# Minibinder mutations against a PIN domain-containing protein

The target was a PIN domain-containing protein from the TACK group.

Target sequence: MKSRLIFDTGPIFLYFAEDKQVKEMFDEVIAERAEGYTCETNIAEFYYKTCEKLGREVAEVRHTSIRHSKMSILAVDERLTRVAGGLKCIHRSKISLADAYIVAAAKMLGGTLVTTDPQLAELKLVQTRLLSIP

Starting binder: MTPEEFEKEIKEQIANLDISEERKEKGFKLAMEIMRKLVKKLKDMGFSQKQIEDSIEVMHILFIDALEHKSVEAAREFFKGI

Predicted complex (target, then binder):
Amino acid sequence: MKSRLIFDTGPIFLYFAEDKQVKEMFDEVIAERAEGYTCETNIAEFYYKTCEKLGREVAEVRHTSIRHSKMSILAVDERLTRVAGGLKCIHRSKISLADAYIVAAAKMLGGTLVTTDPQLAELKLVQTRLLSIP
Amino acid sequence: MTPEEFEKEIKEQIANLDISEERKEKGFKLAMEIMRKLVKKLKDMGFSQKQIEDSIEVMHILFIDALEHKSVEAAREFFKGI
């Protein structure tokens, strides 16, 4: 069974910043040696932050690139929402709602969360790979 | 997930958690208690078998998370009112 990598928003930013470690992970997904997932909530976060910093045209181009990649983008459906809402209730202020969704996805898929958030990684709610921001 | 699948999966998952044996035993008993109450309540409310099975699966994921990262007491509190 291929490994499943569950990408938080931070790693998506690092990919477009040409971070070597993240590019290697995305290369594994492109080569179909690993499965790559993220959630629509993370795509929305990526889009708006890219839009704020670099403008809407750059945000749209990069968003389109993700949509046409080997990355699977998970819809926010009832089951994901029930798990995410429960996790947010259990962990309260320790995780954001967005964190709850991507952790829920990782739990449901049995995958490894890839994140740049050290506070989230320290909770060890799922198997987690923490990436440094240079 | 059926109640039978739940019992098999929760037993194995709890056994593999890095927690005390006392917490594992209390956790398993509580998980089964909660699952049975959930099923009864949803049946009494007229939910379909599929809706009940989906709810068991959600409960399974959340119970394990609460047991592992919080406590038996926190898991009980989170699921109180079933």

All structures and binding changes here were predicted by a computational model, and none was measured.

## 1. I34L, D54E, E57Y

Mutant I34L/D54E/E57Y showed enhanced predicted binding over the starting binder and became the reference for later mutants. On binder helix 3, D54 had only grazed target R82, whereas the longer E54 formed a salt bridge with target R79. Y57 gave up the bridge E57 had made to R79, but lay against both that arginine and target M108. The acidic partner for R79 had thus moved, probably freeing position 57 to cover a less polar surface. Position 34, in helix 2, made no lasting contact before or after. No single mutation could be credited.

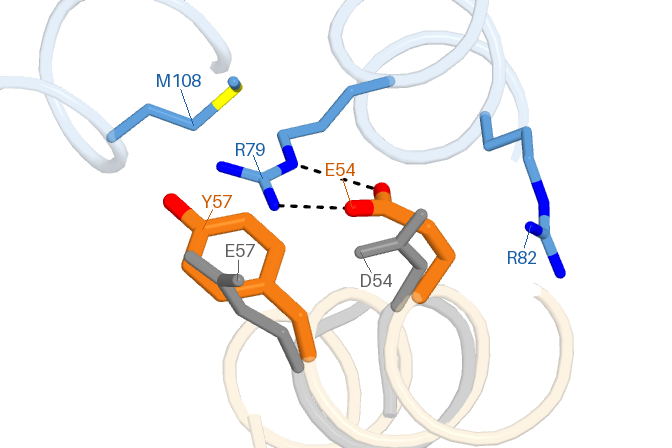
E57Y and D54E with target R79, R82 and M108, with old side chains in gray, new ones in orange and target residues in blue. These views use one predicted model apiece and draw its polar contacts as dashes; some don't hold up in repeat predictions, and the text doesn't count them.

## 2. E54F

With E54F in place, the binder was predicted to bind far worse than the reference. The ring rested against target R79 and R82 but could not replace the salt bridge. Binder Y57 also lost target R79, and binder I61 lost target M108. Nonpolar contact seemed a poor substitute for charge pairing here.

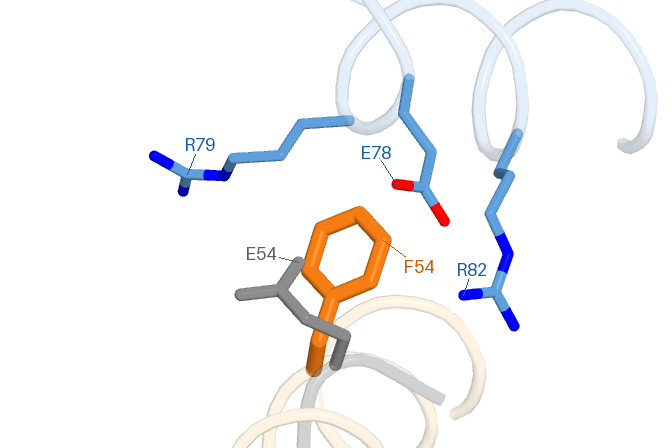
E54F with target E78, R79 and R82.

## 3. F78K

Here F78K sharply lowered predicted binding. F78, on binder helix 4, had covered target G86, C89 and I90, and the mutant could not be placed reliably on the target. A flexible, charged lysine was probably ill suited to this nonpolar patch, where glycine leaves room for a flat ring.

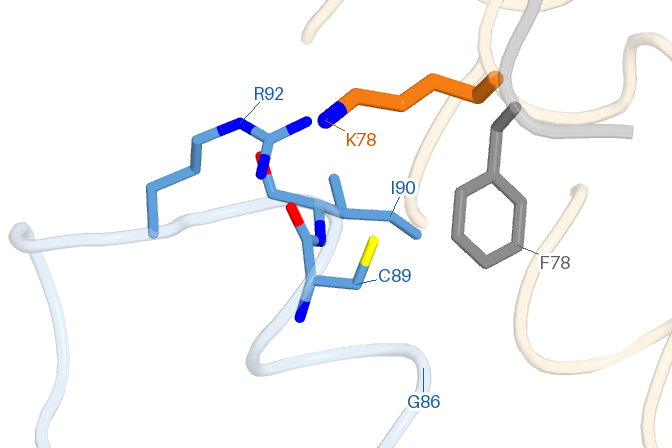
F78K laid onto the reference pose, with target G86, C89, I90 and R92.

## 4. S55D, S71G

Mutant S55D/S71G improved predicted binding and became the reference. On binder helix 3, the hydrogen bond from S55 to target R82 became a salt bridge from D55, so both R79 and R82 had an acidic partner. Binder loop position 71 had no persistent contact as serine or glycine. The new bridge was the likelier cause, though it was not tested alone.

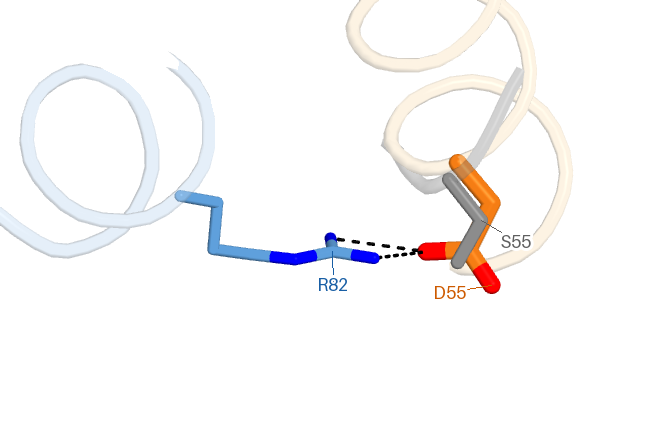
S55D with target R82.

## 5. F78Y

With F78Y in place, modelled binding was much weaker. The binder shifted, and Y78 left the target's G86, C89 and I90 patch to touch and hydrogen-bond with target E60. Like the lysine result, this suggested that the patch disfavored polar groups, even one hydroxyl added to the same ring.

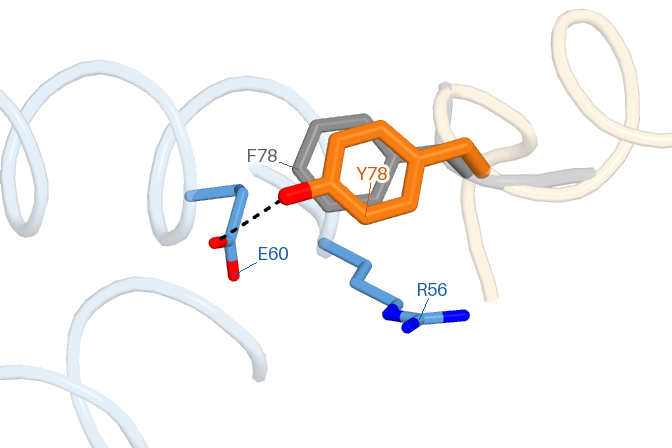
F78Y with target R56 and E60, with the old binder laid onto the new pose.

## 6. Y57K, A66L

Here Y57K with A66L greatly reduced predicted binding. K57 kept neither of the tyrosine's contacts with target R79 and M108, and may have been repelled by the arginine. L66, farther along helix 3, pressed against target I90, which alanine had only brushed. The binder shifted, loosening its D65 and H69 from target H91 and its F78 from target G86. Either mutation could have been responsible.

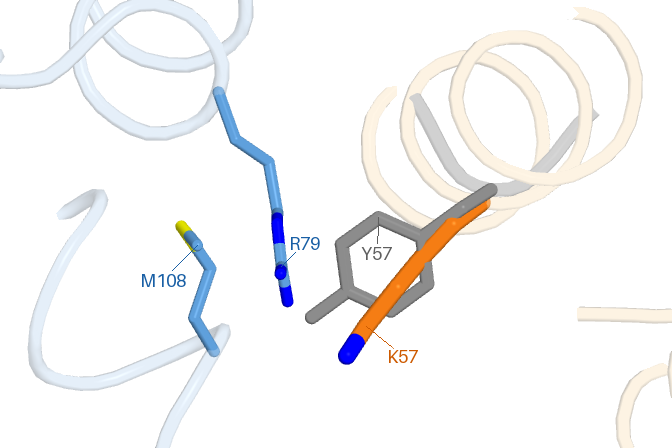
Y57K with target R79 and M108.

## 7. Y57I

Mutant Y57I had greatly diminished predicted binding. The binder adopted a different pose, in which I57 had no stable partner. Hydrophobicity alone was apparently insufficient: a short, branched side chain probably could not span target R79 and M108 as tyrosine had.

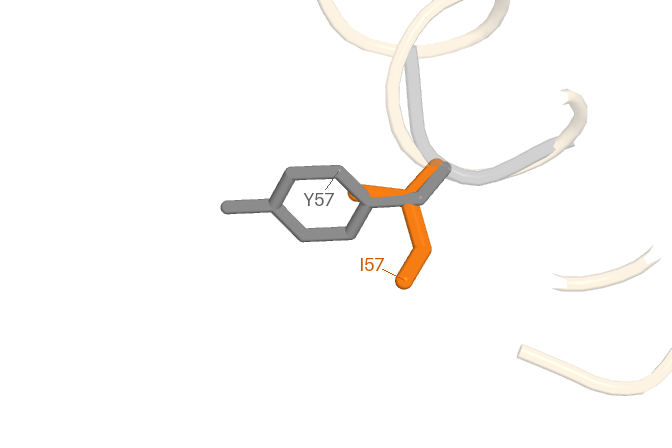
Y57I, with the old binder laid onto the new pose and no target residue near enough to draw.

## 8. E54G, D55N, D65K

With E54G, D55N and D65K in place, the binder was expected to bind far worse, and no dependable complex emerged. The mutations removed the acids paired with target R79, R82 and K107. Binder D65, on helix 3, had also touched target L87 and hydrogen-bonded to target H91, and lysine there would have faced the like charge of K107. Lost charge complementarity was a plausible cause, but the individual effects could not be separated.

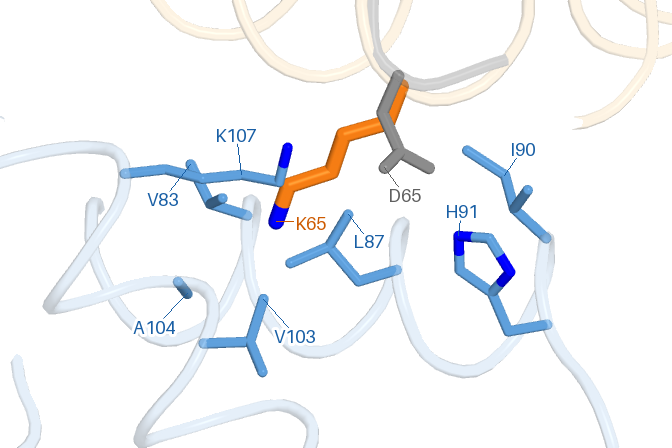
D65K laid onto the reference pose, with target residues including L87, H91 and K107.

## 9. Y57F, D65N

Here Y57F with D65N lowered computed binding steeply, although both were conservative mutations. F57 retained target R79 but lost target M108. N65 still touched target L87 and K107 and hydrogen-bonded to target H91, but fitted less closely against H91 and could not form the K107 salt bridge. The tyrosine hydroxyl, the aspartate charge or both appeared to matter.

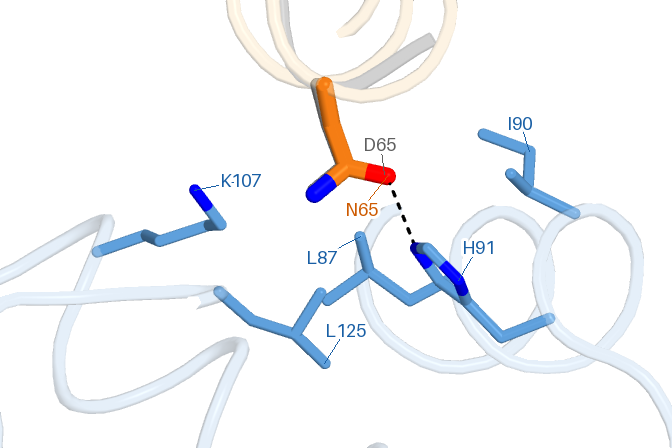
D65N with target L87, I90, H91, K107 and L125.

## 10. V58I

Mutant V58I roughly preserved predicted binding, and the reference kept valine. Both side chains sat against target R82 and V83 from binder helix 3. The site seemed to accept an extra methylene without benefiting from it.

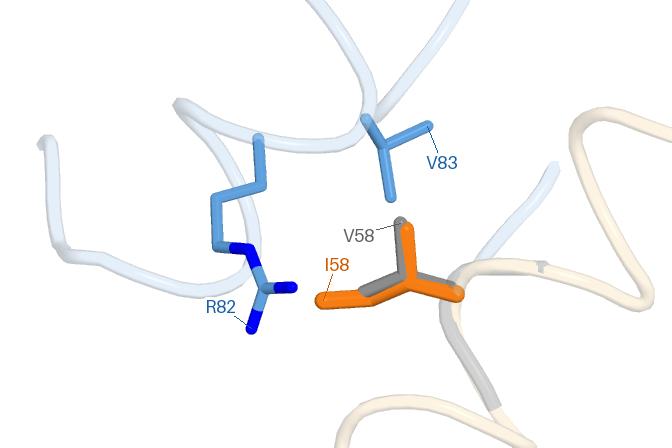
V58I with target R82 and V83.

## 11. L62I

With L62I in place, the binder was predicted to bind worse. L62, on helix 3, had nestled among target V83, G86, L87 and I90. Isoleucine kept V83 and G86 but lost L87 and I90, and a new contact from binder A66 to I90 did not compensate. Branching closer to the backbone probably left the far side of this hydrophobic site unfilled.

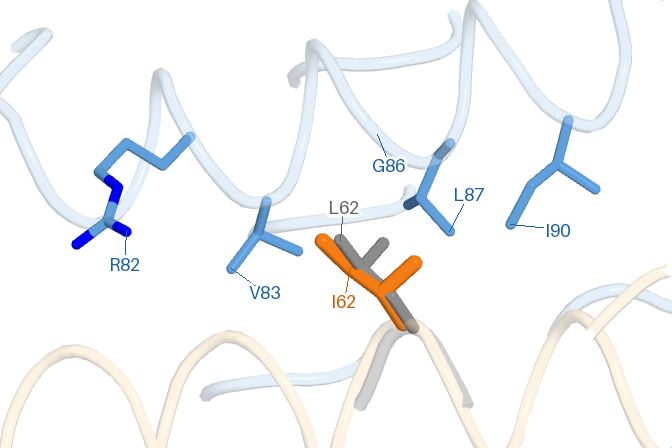
L62I with target R82, V83, G86, L87 and I90.

## 12. A66R

Here A66R caused a large drop in predicted binding. Alanine had just skimmed target I90, while arginine found no lasting partner and the binder docked differently. The mutant carrying A66L had also moved, suggesting little room for a large residue at this position.

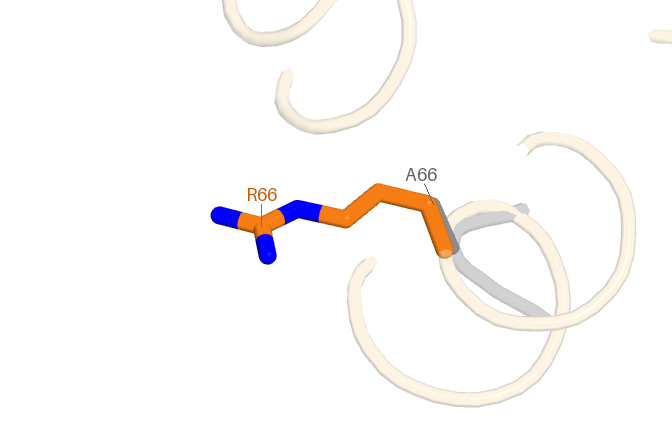
A66R, with the old binder laid onto the new pose and no target residue near enough to draw.

## 13. E54V

Mutant E54V showed much poorer predicted binding. The salt bridge to target R79 disappeared, valine made no stable contact, and the pose changed. Both a small and a large nonpolar residue had now fared badly, pointing to the glutamate's charge as important.

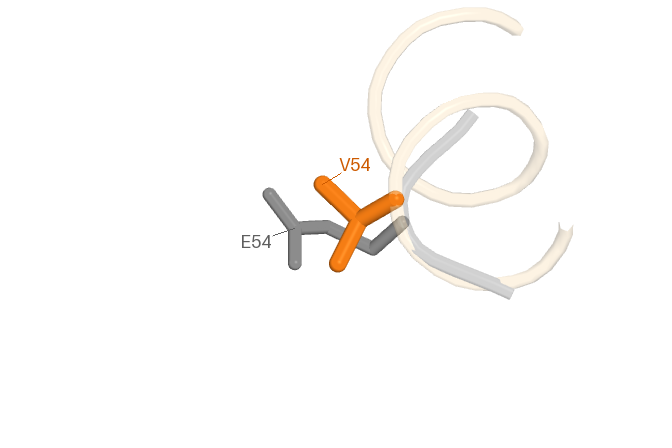
E54V, with the old binder laid onto the new pose and no target residue near enough to draw.

## 14. Q51E

With Q51E in place, the binder was predicted to bind better, and this mutant became the reference. Q51, on helix 3, had grazed target R82, but E51 made no persistent contact. Direct contacts did not explain the gain, though longer-range attraction to target R79 and R82 may have contributed.

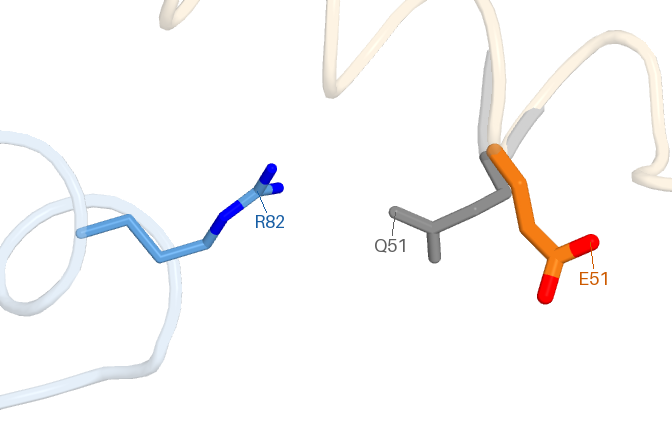
Q51E with target R82.

## 15. V58I

Here V58I, now on the reference carrying E51, kept predicted binding about steady and was not retained. I58 touched target R79 as well as R82 and V83, while binder I61 lost target M108. These changes may have offset each other.

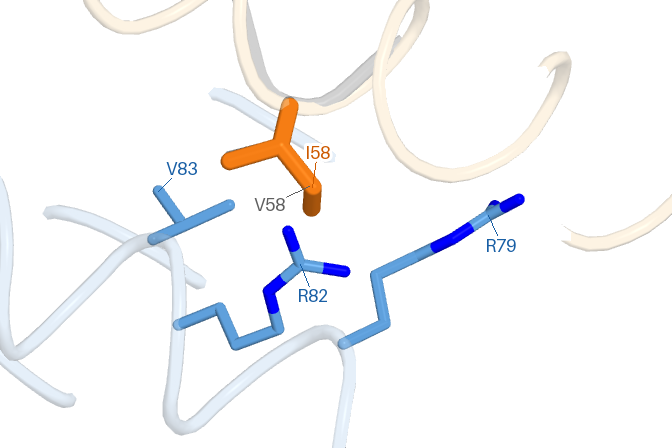
V58I with target R79, R82 and V83.

## 16. D65I, E68Y, K70V

Mutant D65I/E68Y/K70V had far weaker predicted binding, with no credible placement on the target. Isoleucine could supply neither the hydrogen bond to target H91 nor the salt bridge to target K107. Valine shortened a side chain that had leaned on target I90, while binder E68 had had no regular partner. Losing D65 was a likely contributor, but the other helix 3 mutations could not be ruled out.

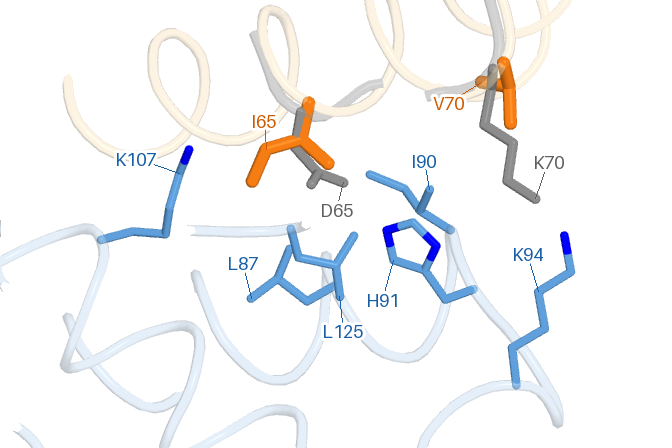
D65I and K70V with target residues including L87, I90, H91 and K107.

## 17. E54H, V58P, K70H

With E54H, V58P and K70H in place, modelled binding fell sharply and the binder's position was uncertain. H54 removed the acid facing target R79, and H70 replaced the lysine beside target I90. Proline, which lacks a backbone amide hydrogen, may have distorted helix 3 where it met target R82 and V83. Any of these could have contributed.

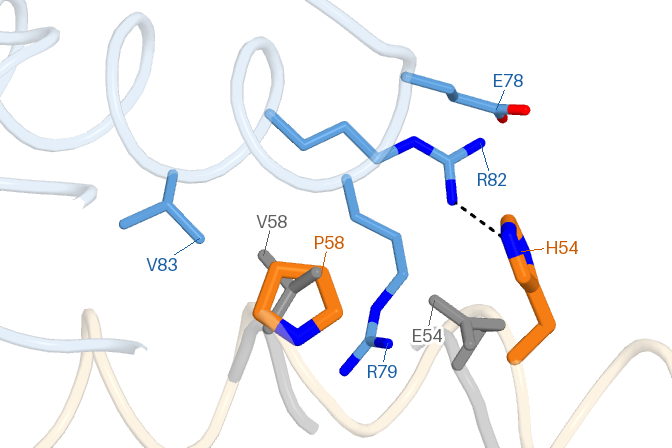
E54H and V58P with target E78, R79, R82 and V83.

## 18. V58W, H69E

Here V58W with H69E greatly lowered predicted binding. W58 still touched target R82 and V83. On the same helix, H69 had contacted target H91 and L125, whereas E69 traded L125 for target I90 and a salt bridge with target K94.

Binder D65 and A66 gained contact with I90, but binder Y57, I61 and D65 lost their close fit against target R79, M108 and K107, respectively. Tryptophan's bulk or the new charge pair may have pulled the helix out of position.

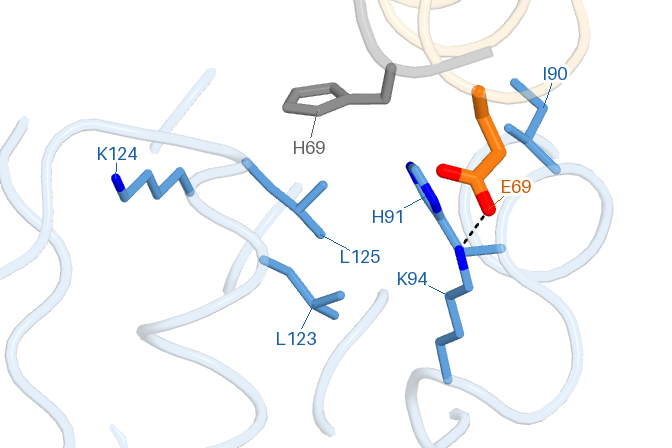
H69E with target I90, H91, K94, L123, K124 and L125.

## 19. F47K

Mutant F47K enhanced predicted binding and became the reference. Neither side chain at this binder loop position made lasting contact with the target, so the interface contacts offered no explanation.

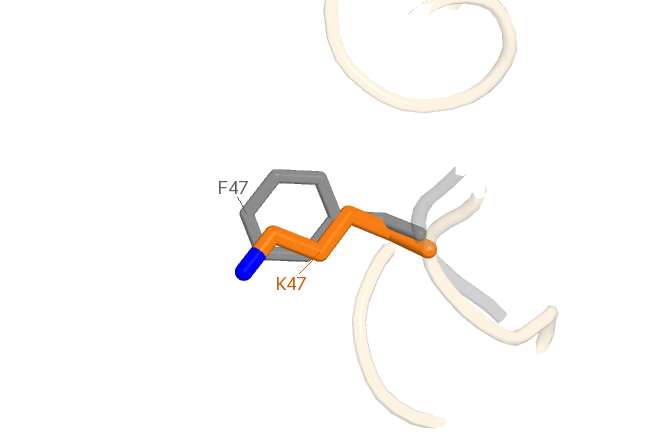
F47K, with no target residue near enough to draw.

## Final design and what the predictions favored

The best design carried I34L, F47K, Q51E, D54E, S55D, E57Y and S71G. It was predicted to bind far better than the starting binder, and its interface was modelled with confidence.

Final binder: MTPEEFEKEIKEQIANLDISEERKEKGFKLAMELMRKLVKKLKDMGKSQKEIEEDIYVMHILFIDALEHKGVEAAREFFKGI

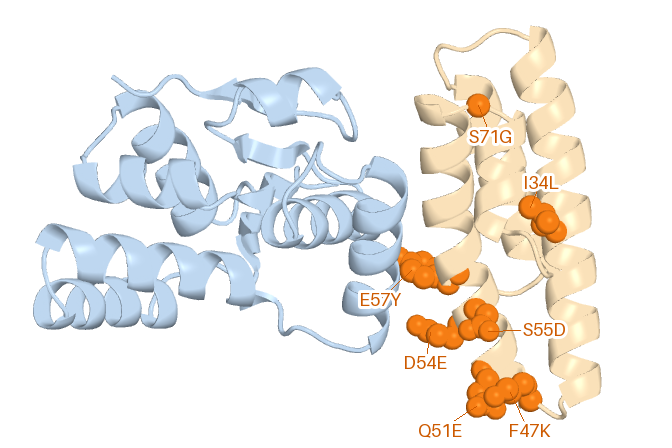
The final complex, with the target in pale blue, the binder in pale orange and side chains that differ from the start as orange spheres.

The predictions favored a helix with acids on either side of a hydrophobic center. Binder E54 and D55 paired with target R79 and R82, while binder D65 engaged target H91 and K107. Every mutant that lost one of these salt bridges fared much worse, although only position 54 was tested by removing its acid alone.

Between the acids, shape mattered. The predictions favored tyrosine at binder 57 across target R79 and M108, valine or isoleucine at 58 against target R82 and V83, and leucine at 62 reaching target L87 and I90. Binder I61, never varied, covered target V83, K107 and M108. At the end of the helix, binder H69 met target H91 and L125, and binder K70 lay along target I90. From helix 4, phenylalanine at 78 was favored over target G86, C89 and I90.

The predictions argued against nonpolar residues at binder 54, polar groups at 78, isoleucine at 57 or 62, and large residues at 66. Proline and tryptophan at 58 were also suspect, though seen only alongside other mutations. A new contact, even a salt bridge, did not make up for unsettling the existing ones.